Designing a minibinder against a Vagococcus DUF3958 family protein

The target is a DUF3958 family protein from Vagococcus.

Target sequence: MEQWDELHQKEQKLLEKEDRLNREIKQVRQIKDLYEAHFNESGDFMSELHHTFYKNDGNYIYESIRDDYLHESRKIINGLDEDEEALICAKKQVQQEITTVFEEKKKVALEEASYER

Starting binder sequence: MSRLERRLEEWKRYKERAKKIAEHFLKDAPEPTEKQIEKLAKLGETPDDIEEILEELLAEEEAEEAAEQ

Here is the predicted structure of the unmutated complex.
């Protein structure tokens, strides 16, 4: 009984951690989708502005600022991809721990039932 | 620095670059259209829901770190 109660409490904490990871993954995916939509629209607009000014400027200052803008937008998307991958990996590890604890709970319950008749 | 704080700093730099692009185009633009002016104003703005989601994620991360200490 004390072994089973400890395992049950550990299982409950792991289930809570999995729930938090699921919410974080969903939120990271939402943020990534919103940024991607914004950057696609902005990228199309940046191409439109480039065509407007290409003949006037030649290219130096506009292209430098545009490249910095595009670089920062890629850093945001790449960082969110890394965050999602890390959260998915952490979730898989928690799921494996939950399975292990569940099987240990069953083993302890079966052993205690065989003694008590 | 937490990963979410890092994302907020990257967003801040992105907004600075977008502001410089808008300033450059307005200085050299020969009569921008109303649609172009609207898009320039939105270029560096945070999409409506992102700041709220980032703040919730940051608050949840801080609470998780405090509980683990």
């Amino acid at each position: 009984m004390e072994q089973w109660d400890e395992l049950h409490q550990k299982e409950q904490k792991l289930l809570e951690k999995e729930d938090r990871l699921n919410r974080e993954i969903k939120q990271v995916r939402q943020i990534k989708d919103l940024y991607e939509a914004h950057f696609n629209e902005s990228g199309d607009f940046m191409s439109e502005l480039h065509h407007t000014f290409y003949k006037n400027d030649g290219n130096y200052i506009y292209e430098s600022i545009r490249d910095d803008y595009l670089h920062e937008s890629r850093k945001i998307i790449n960082g969110l991809d890394e965050d999602e991958e890390a959260l998915i990996c952490a979730k898989k590890q928690v799921q494996q721990e939950i399975t292990t604890v569940f099987e240990e709970k069953k083993k302890v319950a079966l052993e205690e039932a065989s003694y008590e008749r | 620095m937490s990963r979410l704080e890092r994302r907020l700093e990257e967003w801040k730099r992105y907004k600075e670059r977008a502001k410089k692009i808008a300033e450059h185009f307005l200085k050299d633009a020969p009569e921008p259209t109303e649609k172009q002016i609207e898009k320039l104003a939105k270029l560096g703005e945070t999409p409506d829901d992102i700041e709220e989601i980032l703040e919730e994620l940051l608050a949840e991360e801080e609470a998780e770190e405090a509980a683990e200490q």

All structures and changes in binding described here are computed predictions, and none has been measured.

Round 1 makes two replacements in the binder's first helix, Trp11Gln and His24Tyr, and the predicted call is far better. The starting design cannot be placed reliably on the target, so there are no old contacts to compare. Now Gln11 hydrogen bonds to target Tyr35, while Tyr24 rests against target Ile61, Tyr62 and Ile65 and hydrogen bonds to Asn59. Tyrosine plausibly suits this spot because it offers both a ring for the hydrophobic patch and a hydroxyl for its polar edge, though the two replacements share the credit. This design becomes the template, the best so far and the base for further changes.

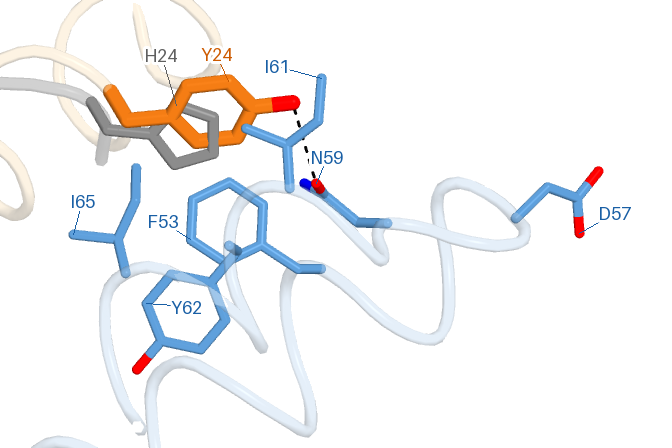
His24Tyr among target Asn59, Ile61, Tyr62 and Ile65, with the old side chain in gray, the new one in orange and target residues in blue. Dashes in these pictures mark polar contacts in a single prediction; the discussion ignores those that don't recur across predictions.

Round 2 tries Lys39Leu and Glu61Leu in the second helix, and the prediction amounts to a setback. Lys39 lies against target Phe45 and forms a salt bridge with Glu48. Leucine keeps the ring contact and reaches target Leu49, but cannot pair with a charge. Position 61 goes from grazing target Glu24 to having no lasting partner, and the binder shifts on the target. Losing the salt bridge while adding an unpartnered hydrophobic side chain may explain the result. The template stays.

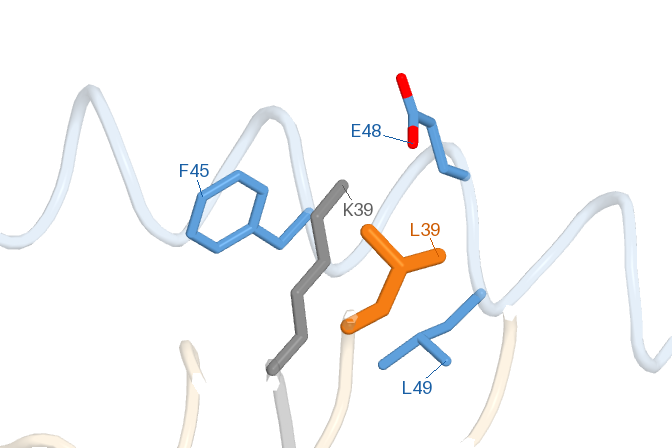
Lys39Leu beside target Phe45, Glu48 and Leu49, with the old binder laid onto the new pose.

In round 3, if Arg7Leu and Glu10Ile are applied to the first helix, binding is predicted to go down. Leu7 keeps the arginine's contact with target Leu80 and adds Ile76, but gives up a salt bridge to Asp83. Ile10 touches target Lys75 as well as Ile76. Binder Arg17 and Lys39 also lose salt bridges, and the added hydrophobic contact apparently does not make up the difference. Neither replacement is kept.

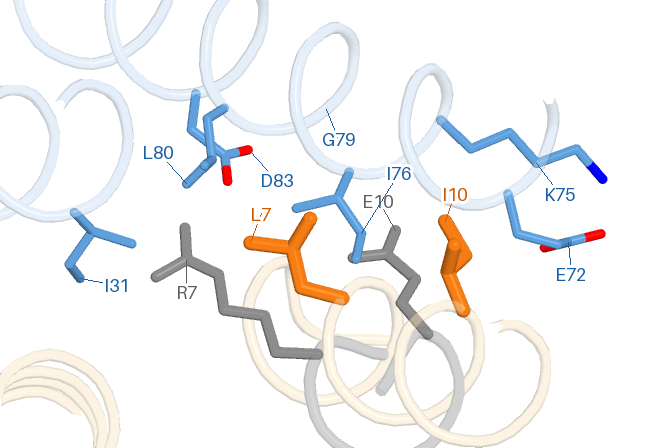
Arg7Leu and Glu10Ile near target Lys75, Ile76, Leu80 and Asp83.

After Ile21Val and Glu62Gln in round 4, the binder is expected to hold the target more tightly than the template does. Valine is smaller than isoleucine, yet it retains target Ile65 and Tyr69 and also reaches Met46, perhaps because the first helix can settle closer. Binder Tyr14 gains a hydrogen bond to target His38. Position 62, in the second helix, has no lasting contact either way, although removing its charge could matter near this acidic target. Both replacements enter the template.

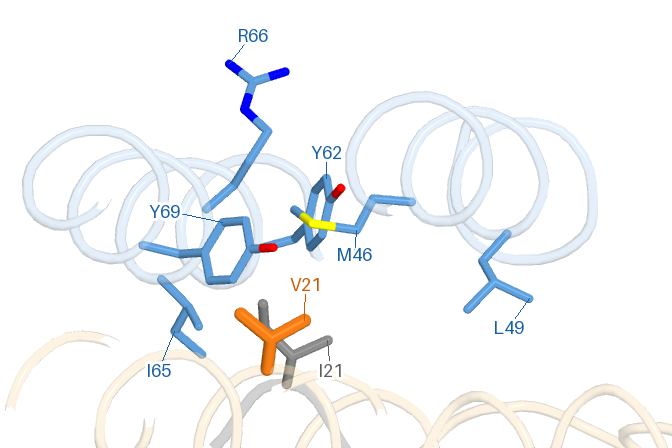
Ile21Val facing target Met46, Ile65 and Tyr69.

If round 5's Thr46Gln and Leu57Lys are engineered into the second helix, the target is predicted to find the binder a much looser partner. Position 46 moves its contact from target Tyr35 to His38. Leu57 lies along target Glu24 and Gln27, whereas lysine keeps only Gln27 and forms no salt bridge with the glutamate. A charge may be a poor substitute for a hydrophobic side chain here, but this round cannot separate the two changes. Both are dropped.

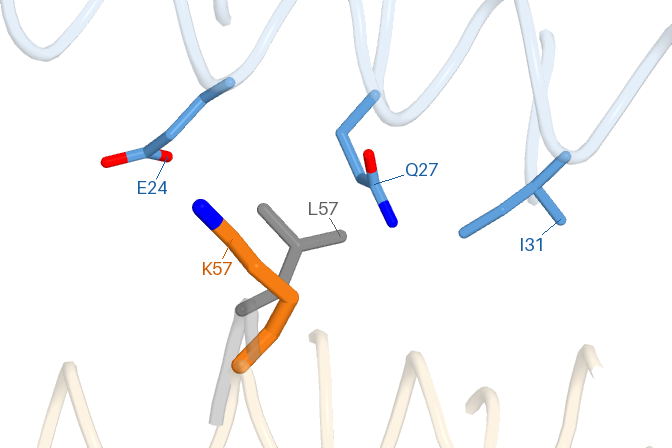
Leu57Lys near target Glu24, Gln27 and Ile31.

Round 6 combines Arg7Ile, Gln11Trp and Phe25His, and the predicted call is far worse. Ile7 trades the salt bridge with target Asp83 for contact with Ile31 and Tyr35. Trp11 leans on target Tyr35 and His38 but lacks glutamine's hydrogen bond. His25 keeps phenylalanine's neighbors, target Leu49, Tyr54 and Tyr62, and adds Phe53, yet brings a more polar ring into largely hydrophobic surroundings. Any of these could contribute, and the template is unchanged.

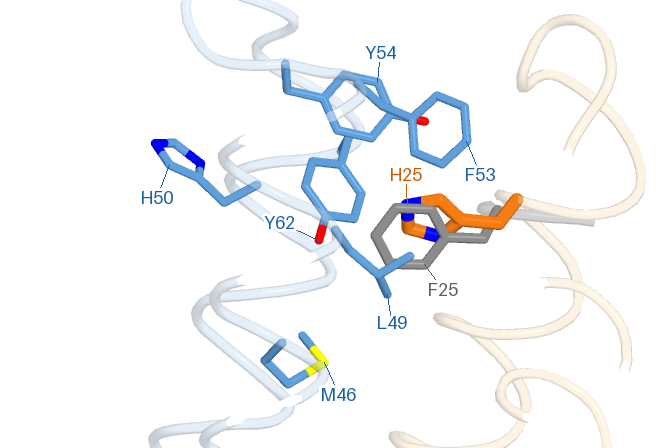
Phe25His among target Leu49, Phe53, Tyr54 and Tyr62.

The summary for round 7, with Gln11Val, Glu45Thr and Glu60Pro, is a large predicted setback. Val11 touches target Tyr35 but cannot hydrogen bond to it through its side chain. Position 45 only brushes target His38, before and after. Pro60 removes a salt bridge to target Arg23, along with an unfavorable approach to Glu24. Proline also lacks the backbone NH that a helix relies on, so it may disturb the second helix. None is carried forward.

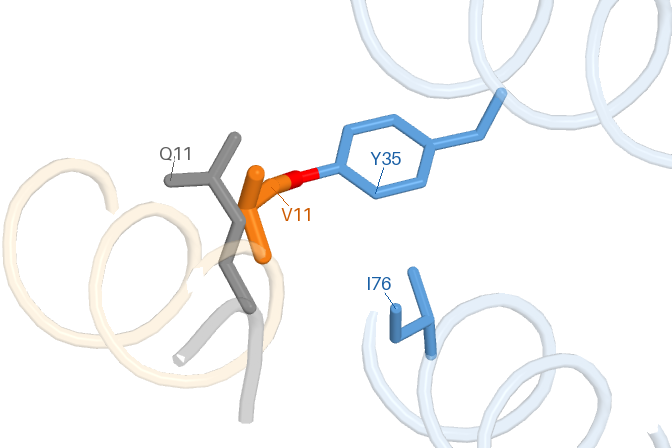
Gln11Val beside target Tyr35 and Ile76.

In round 8, if Gln11Trp and Asp28Asn are applied to the binder, modelled binding falls sharply. Tryptophan spreads across target Ile31, Tyr35 and Ile76, again at the expense of the hydrogen bond to Tyr35. Binder Tyr14, Tyr24 and Phe25 each lose an aromatic neighbor. Position 28 merely goes from skimming target Tyr54 to skimming Phe53, which makes position 11 the likelier cause. The template keeps Gln11 and Asp28.

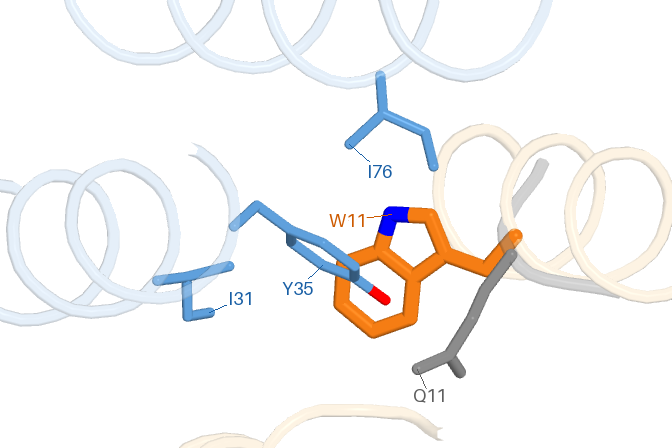
Gln11Trp among target Ile31, Tyr35 and Ile76.

After Arg7Ile, Arg17Ala and Lys20Glu in round 9, the binder is predicted to grip more tightly than the template. Ile7 keeps only target Leu80, but binder Arg6 takes over the salt bridge to Asp83, and Arg3 gains one to target Glu24. Where Arg17 stretches over target Asp68, Tyr69 and Glu72, alanine touches just Tyr69. Position 20 exchanges a faint contact with target Ile65 for a like charge near Asp68, which should not help. Smaller side chains may let the first helix seat better, but the contacts do not clearly explain the gain. All three join the template, and Arg7Ile now looks less likely to be behind round 6's result.

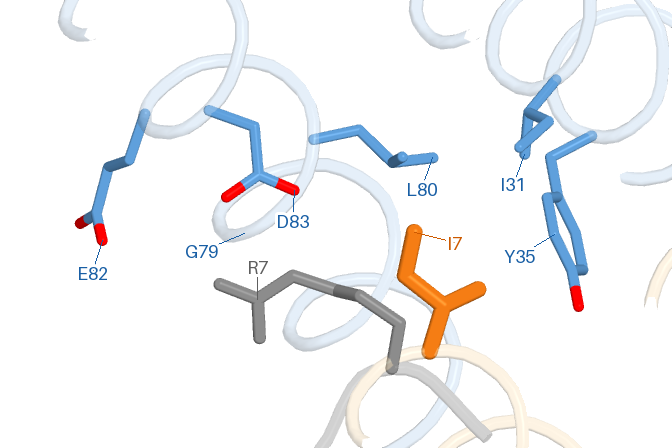
Arg7Ile near target Leu80 and Asp83.

If Gln11Trp and Leu40Ile are built into this binder in round 10, the target is expected to find it a looser partner. Trp11 still meets target Tyr35, without the hydrogen bond. Ile40 keeps leucine's contact with target Phe45 and adds Leu49, and the binder's backbone at positions 28 and 29 gains hydrogen bonds to target Tyr54. Even so, the pair is not kept. Every design that replaces Gln11 has fared worse, suggesting that its amide matters, though it is never changed alone.

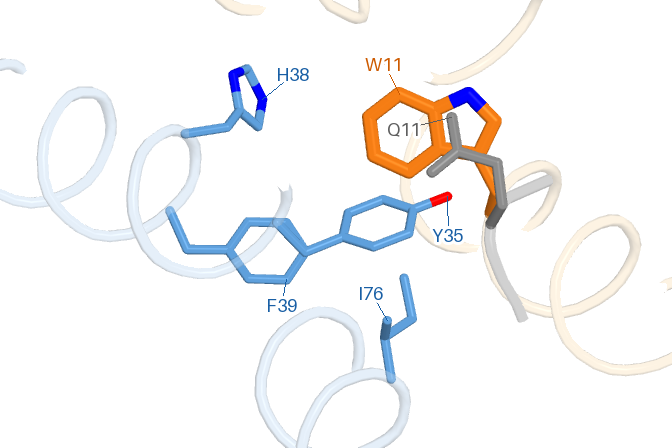
Gln11Trp near target Tyr35, His38, Phe39 and Ile76.

For Ile7Val, Phe25Tyr and Leu40Ile in round 11, the predicted call is worse. Position 7 switches from target Leu80 to Tyr35, and position 40 from target Phe45 to Leu49. Tyr25 retains all of phenylalanine's neighbors and adds a hydrogen bond to target Tyr62. That bond may not repay the cost of taking a hydroxyl out of water, or the two lost hydrophobic contacts may matter more. The template stands.

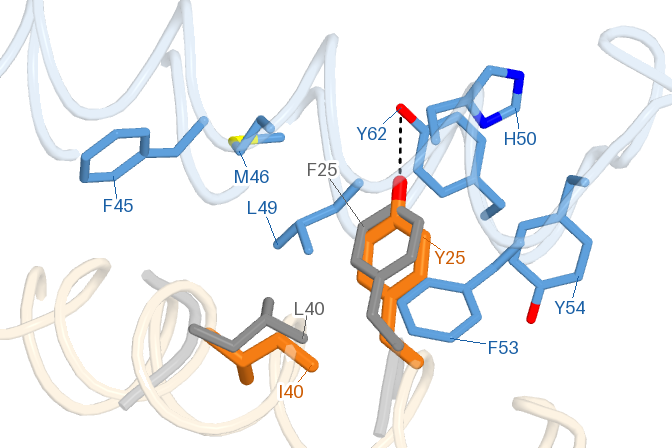
Phe25Tyr and Leu40Ile near target Phe45, Leu49, Phe53, Tyr54 and Tyr62.

Round 12 brings Phe25Arg and Leu57Asn, which add up to a predicted setback. Arg25 forms a salt bridge with target Asp57 and a hydrogen bond with Tyr62, but loses Leu49 and Tyr54. Asn57 hydrogen bonds to target Gln27, where leucine covers both Gln27 and Ile31. Each trades hydrophobic contact for polar bonds, seemingly a poor exchange, in line with the other more polar residues tried at these positions. Both are discarded.

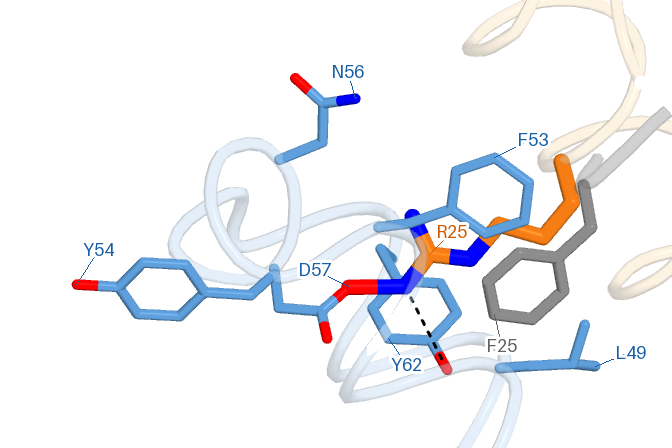
Phe25Arg near target Leu49, Phe53, Asp57 and Tyr62.

In round 13, if Ala17Phe and Leu40Ile are applied, binding is predicted to drop steeply. Phe17 reaches target Asp68 and Glu72 in addition to Tyr69, much as the original arginine does, while binder Tyr14 loses target His38 and Glu72. The bulky ring may be crowding its neighbor out of place. Position 40 touches target Phe45 either way, but Leu40Ile appears only in designs that fare worse, so it cannot be cleared. The template is retained.

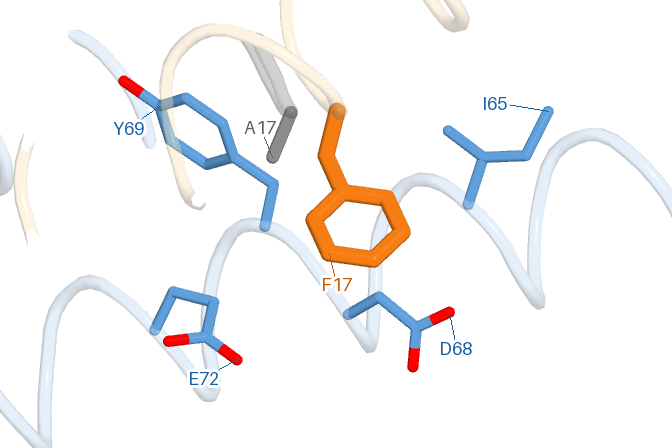
Ala17Phe against target Asp68, Tyr69 and Glu72.

After Leu4Asn and Gln36Leu in round 14, the modelled hold on the target is looser than the template's. Asn4 lets go of target Gln27, and nearby binder Arg3 loses its salt bridge to Asp83. Leu36 keeps target Phe53 and adds Phe45, but forfeits glutamine's hydrogen bond to Glu48. Weaker anchoring at the start of the first helix is one plausible cause. Neither replacement is adopted.

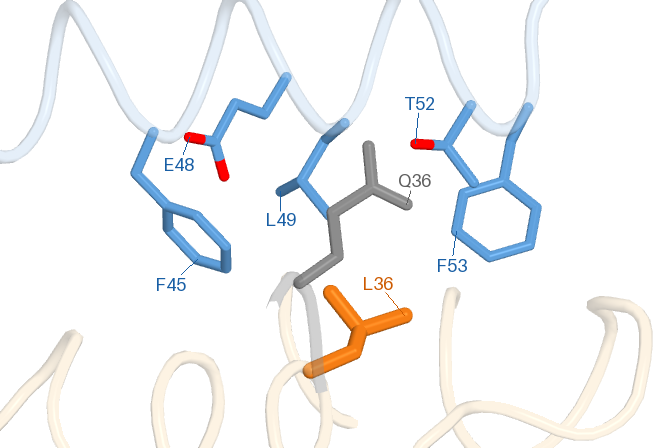
Gln36Leu near target Phe45, Glu48 and Phe53.

If round 15's Arg13Glu and Asp28Asn are engineered into the binder, the target is expected to find it an essentially unchanged partner. Arg13 pairs with target Glu72 while sitting near the like charge of Lys75. Glutamate reverses this, so one attraction and one repulsion remain. Asn28 settles against target Phe53, where aspartate only grazes Tyr54. Its apparent harmlessness supports the suspicion that Trp11 causes the decline in round 8. The template stays as it is.

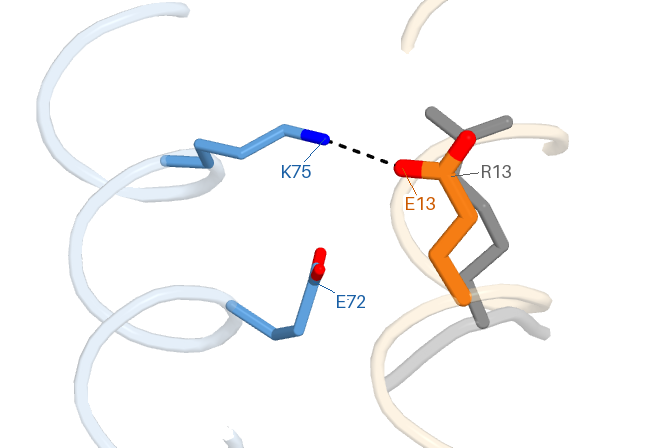
Arg13Glu beside target Glu72 and Lys75.

The summary for round 16, with Thr46Gln and Pro47Ala, is a predicted improvement. Threonine simply touches target His38, while the longer glutamine also hydrogen bonds to His38 and Glu41. Binder Lys42 gains a salt bridge to that same glutamate. Position 47 makes only glancing contact with target His38 in either form, but removing proline may let the second helix adjust. Gln46 makes neither hydrogen bond in round 5, so its value may depend on Ala47 or other differences between the designs. Both replacements are kept.

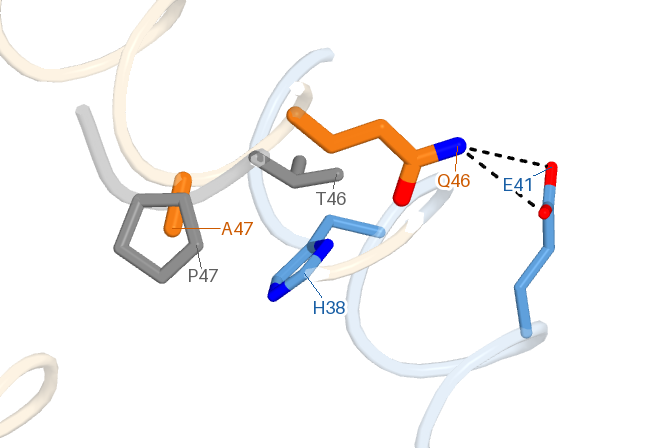
Thr46Gln and Pro47Ala beside target His38 and Glu41.

The round 16 design is the best overall, with a confidently modelled interface and far better predicted binding than the start. It carries Arg7Ile, Trp11Gln, Arg17Ala, Lys20Glu, Ile21Val, His24Tyr, Thr46Gln, Pro47Ala and Glu62Gln.

Final binder sequence: MSRLERILEEQKRYKEAAKEVAEYFLKDAPEPTEKQIEKLAKLGEQADDIEEILEELLAEEQAEEAAEQ

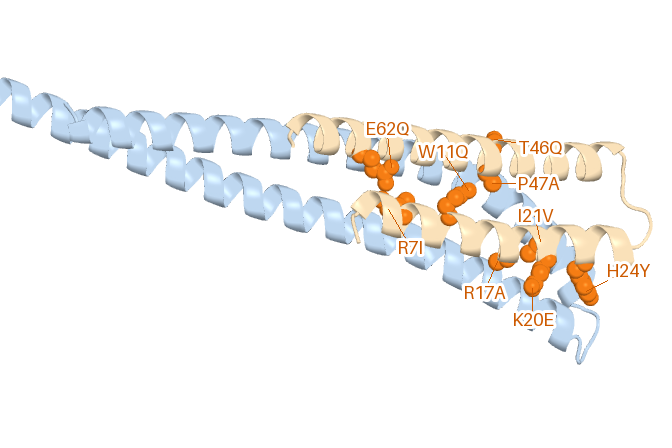
The final complex, with the target in pale blue, the binder in pale orange and side chains that differ from the start as orange spheres.

For this target, the predictions favor a hydrophobic contact surface spread over both binder helices, although no replacement is tested alone. In the first helix, Tyr14 sits among target His38, Phe39, Tyr69 and Ile76, Tyr24 covers Ile61, Tyr62 and Ile65, and Phe25 meets Phe45, Leu49 and Phe53. Between these rings, small side chains are favored at binder positions 17 and 21. In the second helix, Leu40, Leu43, Ile50, Ile53, Leu54 and Leu57 follow the target from Phe45 back to Gln27.

The favored polar residues have specific partners: binder Gln11 with target Tyr35, Gln46 with target His38 and Glu41, Lys39 with target Glu48, and Arg3 and Arg6 with target Asp83. Binder position 13 appears to accept either charge. The predictions argue against hydrophobic substitutes for Gln11 or Lys39, a bulky ring at 17, more polar residues at 4, 25 or 57, and probably isoleucine at 40 or proline at 60.